Designing a minibinder against an actinomycete sulfurtransferase

Target sulfurtransferase, possibly a single domain: MGVNYMVVAMDPTQQMIDAEAFLQAAQRRWPGCQAVVEDPATHISDATVVSPPDAPPFSVIHFPDNRFITTDAHPQVAAEIAAWIRSLHPDPSLVLWYTDEGFTGHTVLTPGITPTQIDHQWVDHRDHDPYTEYPQYVY

Starting binder, 88 residues: RRLRLVVRFRYRKGRPPPFADLLSAPGQAEIEIDAPPDPDRPGELSEEGEDRVEREAARVIDEEDAPSALVRVNAGDYVSLYVFEPLD

The site offers a hydrophobic patch around target Met6, Val8, Met10, Phe68 and Phe103, a loop spanning Thr42 to Ser45, and the acidic Asp65, Glu101 and Asp129. The starting binder, our first lead, meets it mainly through strand 1, the following loop and strand 4. Every structure and outcome here is computed, not measured.

1. Q: What happens if we mutate proline 16 to isoleucine and proline 17 to tryptophan in the binder's loop?
A: The pair is expected to hurt, so the starting design stays. Ile16 rests against target Tyr139, but Trp17 finds no lasting partner where proline grazed target Phe103 and Tyr131. The rigid prolines may help shape the loop.

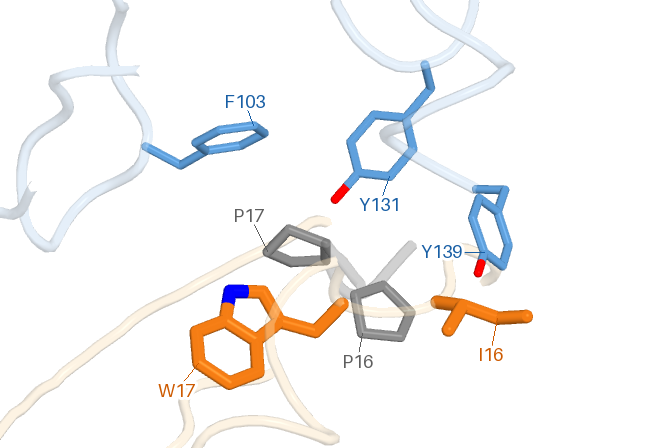
Proline 16 to isoleucine and proline 17 to tryptophan, with old side chains gray, new ones orange, and target Phe103, Tyr131 and Tyr139 blue. Here and below, any dashes link polar atoms that lie close in one sampled model; the discussion ignores those that don't recur across predictions.

2. Q: What about leucine 22 to histidine and leucine 87 to valine, both in loops?
A: This candidate is more likely to bind, by the model, and becomes the current lead. His22 keeps leucine's packing against target Arg67 and Phe68 and adds a hydrogen bond to Asp65, plausibly better company for a carboxylate. Position 87 has no steady contact either way, though neither mutation is tested alone.

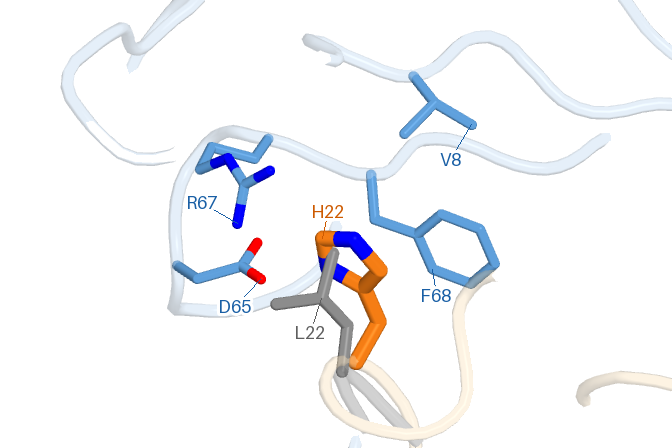
Leucine 22 to histidine, beside target Val8, Asp65, Arg67 and Phe68.

3. Q: How do arginine 10 to valine, in strand 1, and phenylalanine 19 to alanine, in the loop, fare?
A: They are expected to hurt badly and are dropped. Val10 keeps the backbone hydrogen bond to target Glu101 but loses the salt bridge. Phe19 reached across the target's hydrophobic patch, whereas Ala19 touches only Phe68, probably leaving a hollow.

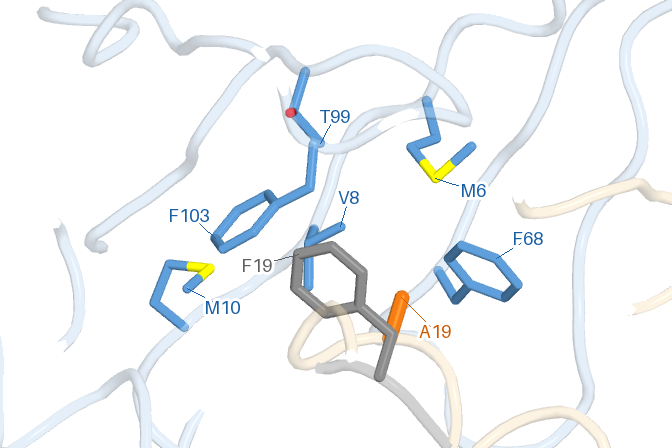
Phenylalanine 19 to alanine, among target Met6, Val8, Met10, Phe68 and Phe103.

4. Q: Suppose we mutate phenylalanine 9 to tyrosine, in strand 1, and phenylalanine 19 to tyrosine?
A: Binding becomes far less likely, by the model, and the lead stands. Tyr9 still meets target Met6 and Glu101, while Tyr19 loses target Met10. The contacts change little, so the cost may lie in burying a hydroxyl.

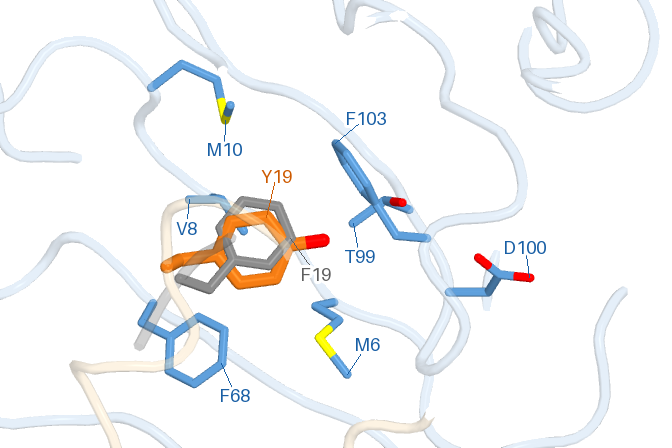
Phenylalanine 19 to tyrosine, among target Met6, Val8, Met10 and Phe103.

5. Q: What follows from arginine 15 to proline, in the loop, and glutamate 85 to serine, in strand 4?
A: They are expected to hurt greatly, and neither is kept. Pro15 stays against target Tyr131 but cannot replace the salt bridge to Asp129. Ser85 trades glutamate's contacts with target His43 and Ile44 for a hydrogen bond to the Thr42 backbone.

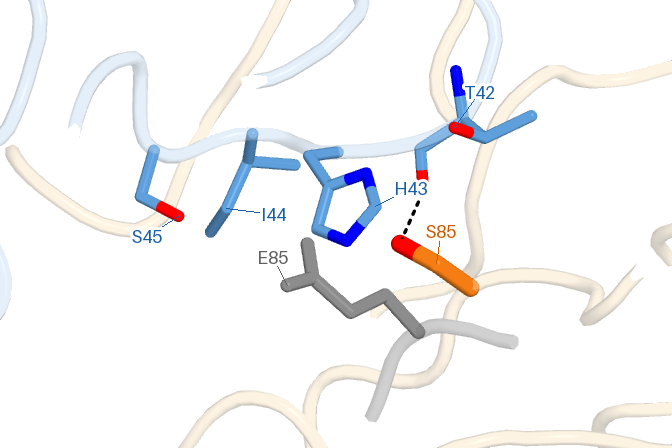
Glutamate 85 to serine, beside target Thr42, His43, Ile44 and Ser45.

6. Q: And arginine 8 to tyrosine, in strand 1, with histidine 22 to aspartate and glutamate 85 to proline?
A: This candidate is far less likely to bind, by the model, and is set aside. It cannot be placed reliably on the target, so we can only infer causes. Tyrosine forfeits the salt bridge to target Glu101, aspartate may repel target Asp65, and proline may distort strand 4.

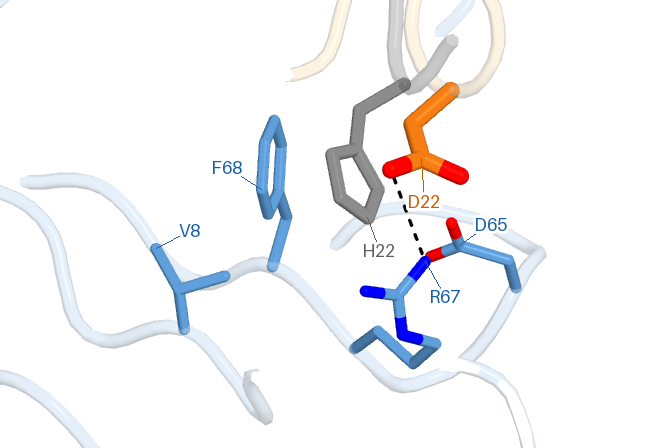
Histidine 22 to aspartate, with target Val8, Asp65, Arg67 and Phe68.

7. Q: What do leucine 5 to isoleucine, in strand 1, and arginine 15 to methionine do?
A: They are expected to hurt considerably, leaving the lead unchanged. Ile5 loses leucine's contacts with target Met1 and Gly2. Met15 still lies against target Tyr131 but has no charge to offer Asp129.

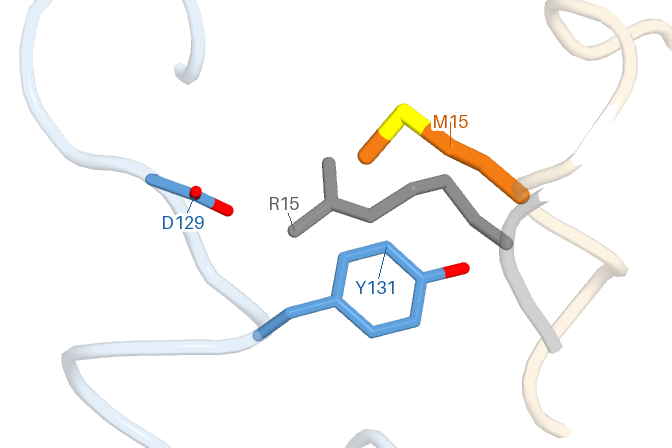
Arginine 15 to methionine, beside target Asp129 and Tyr131.

8. Q: How about arginine 4 to valine, in strand 1, and glutamine 28 to glutamate, in a loop?
A: By the model, binding is much less likely, so both are discarded. Val4 loses the salt bridge to target Glu38, while position 28 only grazes target Ile44 before and after. The lost charge pair is the likelier cause, though it is not isolated.

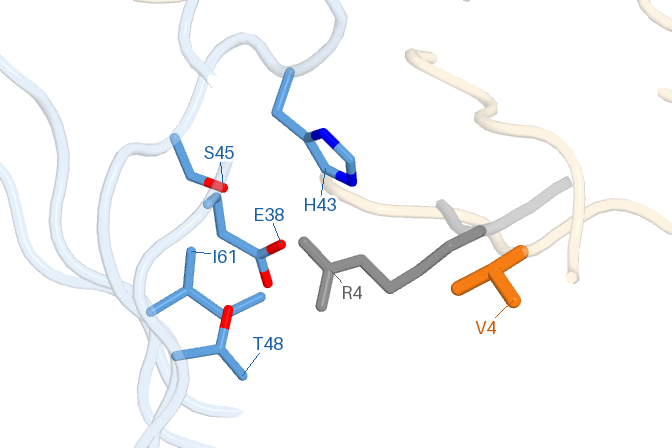
Arginine 4 to valine, near target Glu38, Thr48 and Ile61.

9. Q: What if we combine arginine 8 to phenylalanine, aspartate 21 to alanine in the loop, and valine 83 to isoleucine in strand 4?
A: The combination is expected to hurt severely and is dropped. Phe8 touches target Glu101 without a salt bridge, and binder Arg10 loses its own bridge to that residue. Ile83 keeps valine's contact with target Ile44, and position 21 remains without a steady partner.

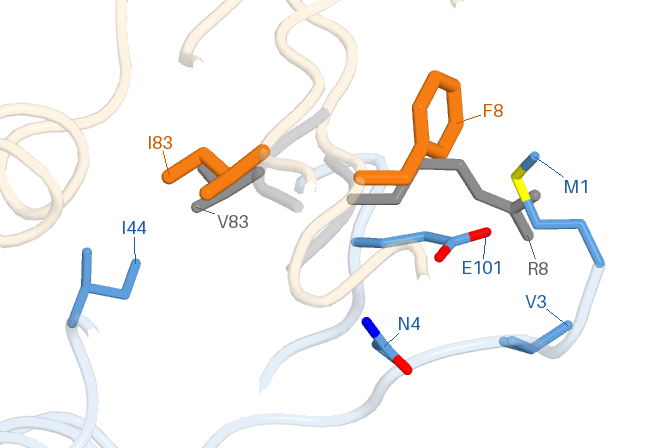
Arginine 8 to phenylalanine and valine 83 to isoleucine, with target Asn4, Ile44 and Glu101.

10. Q: What does glutamine 28 to leucine do on its own?
A: It is expected to help, and this candidate becomes the current lead. Leucine settles against target Ile44, which glutamine only brushed, probably covering exposed hydrophobic surface. Binder Glu85 also gains hydrogen bonds to target Ser45, and binder Pro86 now meets target Thr42.

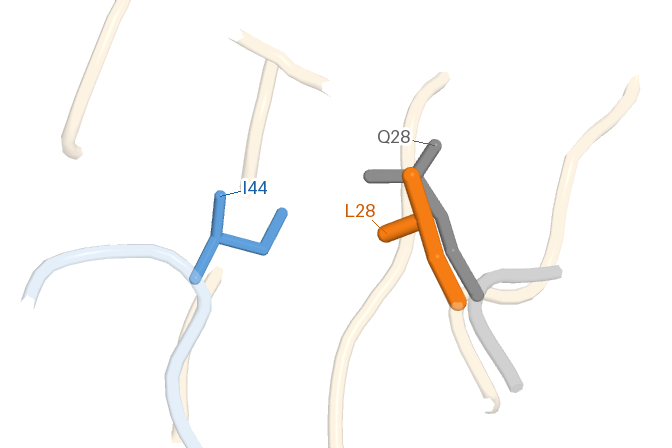
Glutamine 28 to leucine, beside target Ile44.

11. Q: And serine 68 to tryptophan, in strand 3?
A: The candidate is far less likely to bind, by the model, so serine stays. Ser68 lies at the edge of target Thr42 and Ile44, and with tryptophan no dependable arrangement emerges. Perhaps the large ring has no room.

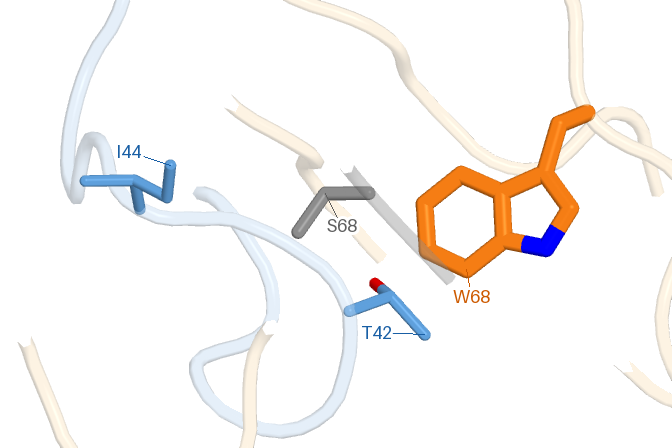
Serine 68 to tryptophan, laid onto the earlier design's pose beside target Thr42 and Ile44.

12. Q: What comes of the loop mutations proline 18 to tyrosine and alanine 25 to tyrosine?
A: They are expected to hurt, and the lead holds. Tyr18 leaves target Phe103 for Pro12, Tyr137 and Tyr139. Tyr25 keeps target Ile44 and adds Phe63, Pro64 and a hydrogen bond to Asp65. These gains do not explain the result, although binder Pro16 does lose target Tyr131.

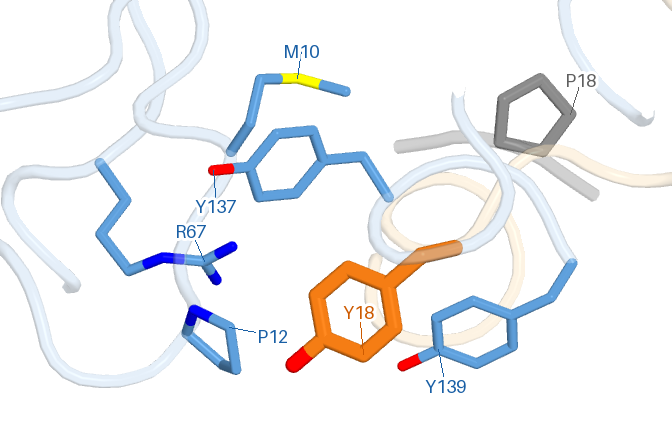
Proline 18 to tyrosine, with the old binder laid onto the new pose near target Pro12, Tyr137 and Tyr139.

13. Q: How do proline 18 to leucine and glutamate 85 to serine fare together?
A: Binding is much less likely, by the model, and neither is carried forward. Leu18 keeps target Phe103 and adds Tyr131 and Val138. Ser85, however, seems too short to make glutamate's hydrogen bonds to target Ile44 and Ser45, and binder Pro16 loses its backbone hydrogen bond with target Tyr131.

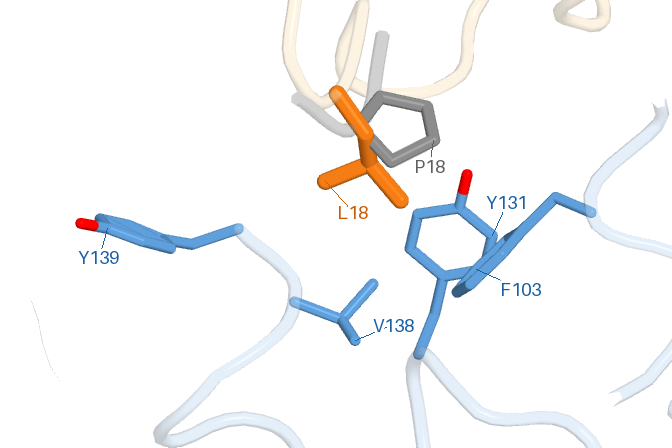
Proline 18 to leucine, among target Phe103, Tyr131, Val138 and Tyr139.

14. Q: What about valine 7 to alanine and phenylalanine 9 to leucine, in strand 1, with proline 67 to aspartate in a loop?
A: Together they are expected to help, and all three enter the current lead. Ala7 only brushes target Phe63, where valine packed. Leu9 keeps target Met6 but releases Glu101 and Phe103, and position 67 stays on target Thr42. Binder Arg4, Leu5 and Val6 gain packing against target Thr48, Val3 and Phe63 respectively, so smaller side chains may let the strand seat better. No single mutation can claim the credit.

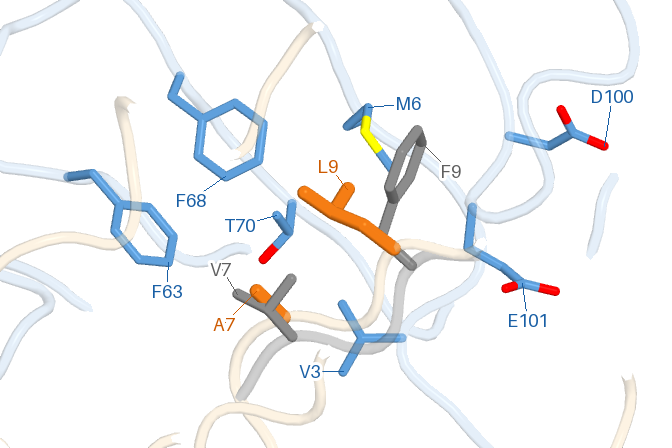
Phenylalanine 9 to leucine and valine 7 to alanine, near target Met6, Phe63 and Glu101.

15. Q: Suppose we try arginine 8 to phenylalanine, phenylalanine 19 to proline and histidine 22 to leucine?
A: The set is expected to hurt greatly and is discarded. Phe8 loses the polar links to target Asn4 and Glu101, Pro19 gives up much of the hydrophobic patch, and Leu22 cannot hydrogen bond to target Asp65. Any of these could contribute.

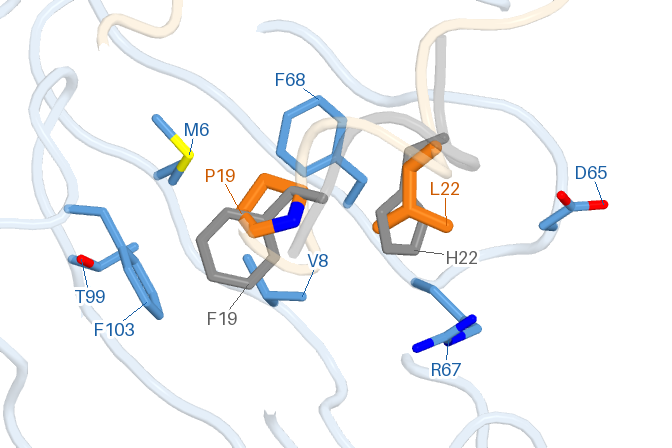
Phenylalanine 19 to proline and histidine 22 to leucine, with target Met6, Asp65, Phe68 and Phe103.

16. Q: What does histidine 22 to tyrosine do alone?
A: It makes binding less likely, by the model, so histidine stays. Tyrosine reaches target Val8 and hydrogen bonds to Arg67 and the Ala9 backbone, but abandons Asp65. Binder Pro16 also loses target Tyr131 and Tyr139. Histidine's size and its bond to target Asp65 apparently suit this spot better.

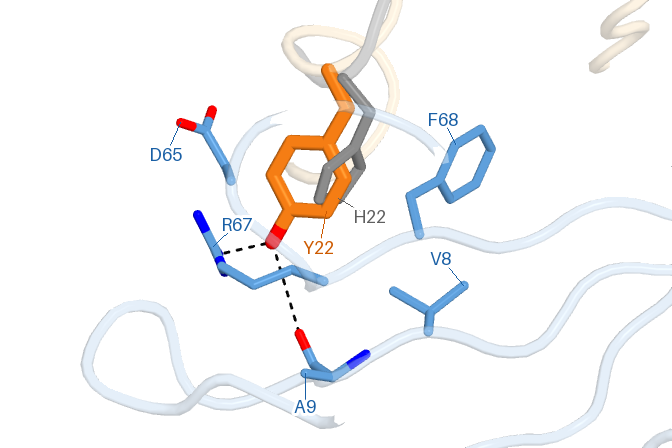
Histidine 22 to tyrosine, beside target Val8, Ala9, Asp65 and Arg67.

17. Q: What follows from phenylalanine 19 to tyrosine, valine 83 to phenylalanine and glutamate 85 to arginine?
A: They are expected to hurt badly, and the lead is unchanged. Tyr19 again loses target Met10, while Phe83 stays on target Ile44. Arg85 turns a like-charge encounter with target Glu38 into a salt bridge but loses the hydrogen bonds to Ile44 and Ser45. Binder Arg4 loses its bridge to that same glutamate, suggesting competition.

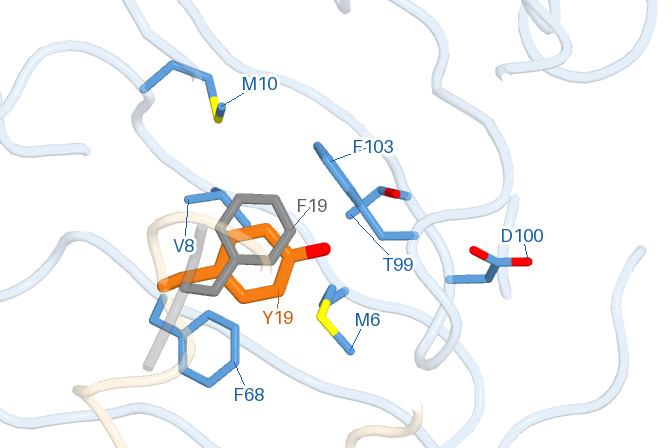
Phenylalanine 19 to tyrosine, with target Met6, Met10, Thr99 and Phe103.

18. Q: How about arginine 4 to serine and valine 6 to phenylalanine, in strand 1, with proline 86 to histidine in strand 4?
A: This candidate is far less likely to bind, by the model, and is not kept. Ser4 loses target Glu38 and Thr48, and His86 loses target Thr42 and His43. Phe6 extends to target Ile44 and Ser45 but gives up a backbone hydrogen bond with Thr70.

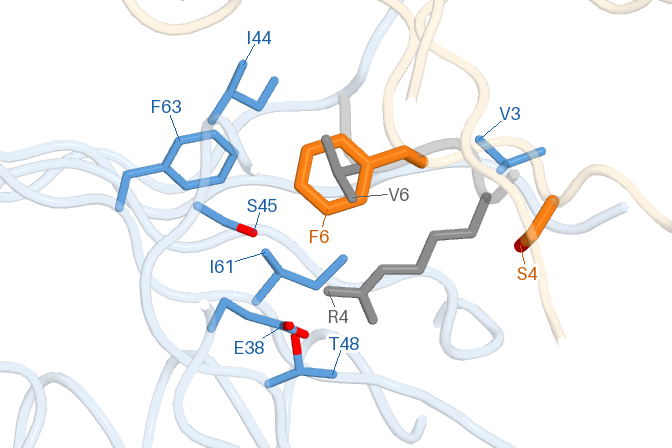
Valine 6 to phenylalanine and arginine 4 to serine, near target Glu38, Ile44, Thr48 and Phe63.

The best design is candidate 14, which also carries the mutations of candidates 2 and 10. By the model, it is far more likely to bind than the start, and its interface is predicted with confidence.

Final binder: RRLRLVARLRYRKGRPPPFADHLSAPGLAEIEIDAPPDPDRPGELSEEGEDRVEREAARVIDEEDADSALVRVNAGDYVSLYVFEPVD

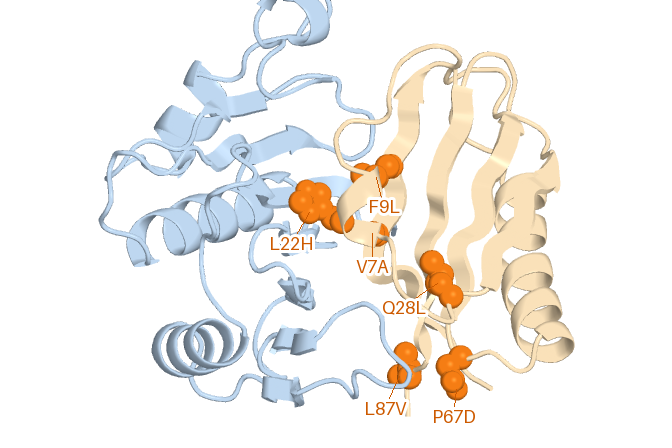
The final complex, with target pale blue, binder pale orange and side chains that differ from the start as orange spheres.

So what does this target want? The predictions favor arginines at binder positions 4, 8, 10 and 15, facing target Glu38, Glu101 and Asp129, and phenylalanine at 19 in the hydrophobic patch. They also favor glutamate at 85 to hydrogen bond with target Ile44 and Ser45, and, as a group, alanine at 7, leucine at 9 and aspartate at 67. All of these rest on combined mutations. Single mutations give firmer support to histidine at 22 beside target Asp65, leucine at 28 against target Ile44, and serine over tryptophan at 68.

The predictions disfavor removing those arginines, shrinking binder Phe19 or giving it a hydroxyl, and replacing the loop prolines at 16 to 18 with bulky residues. A larger side chain that adds contacts is not enough to make binding more likely, by the model, especially when existing hydrogen bonds or salt bridges are lost.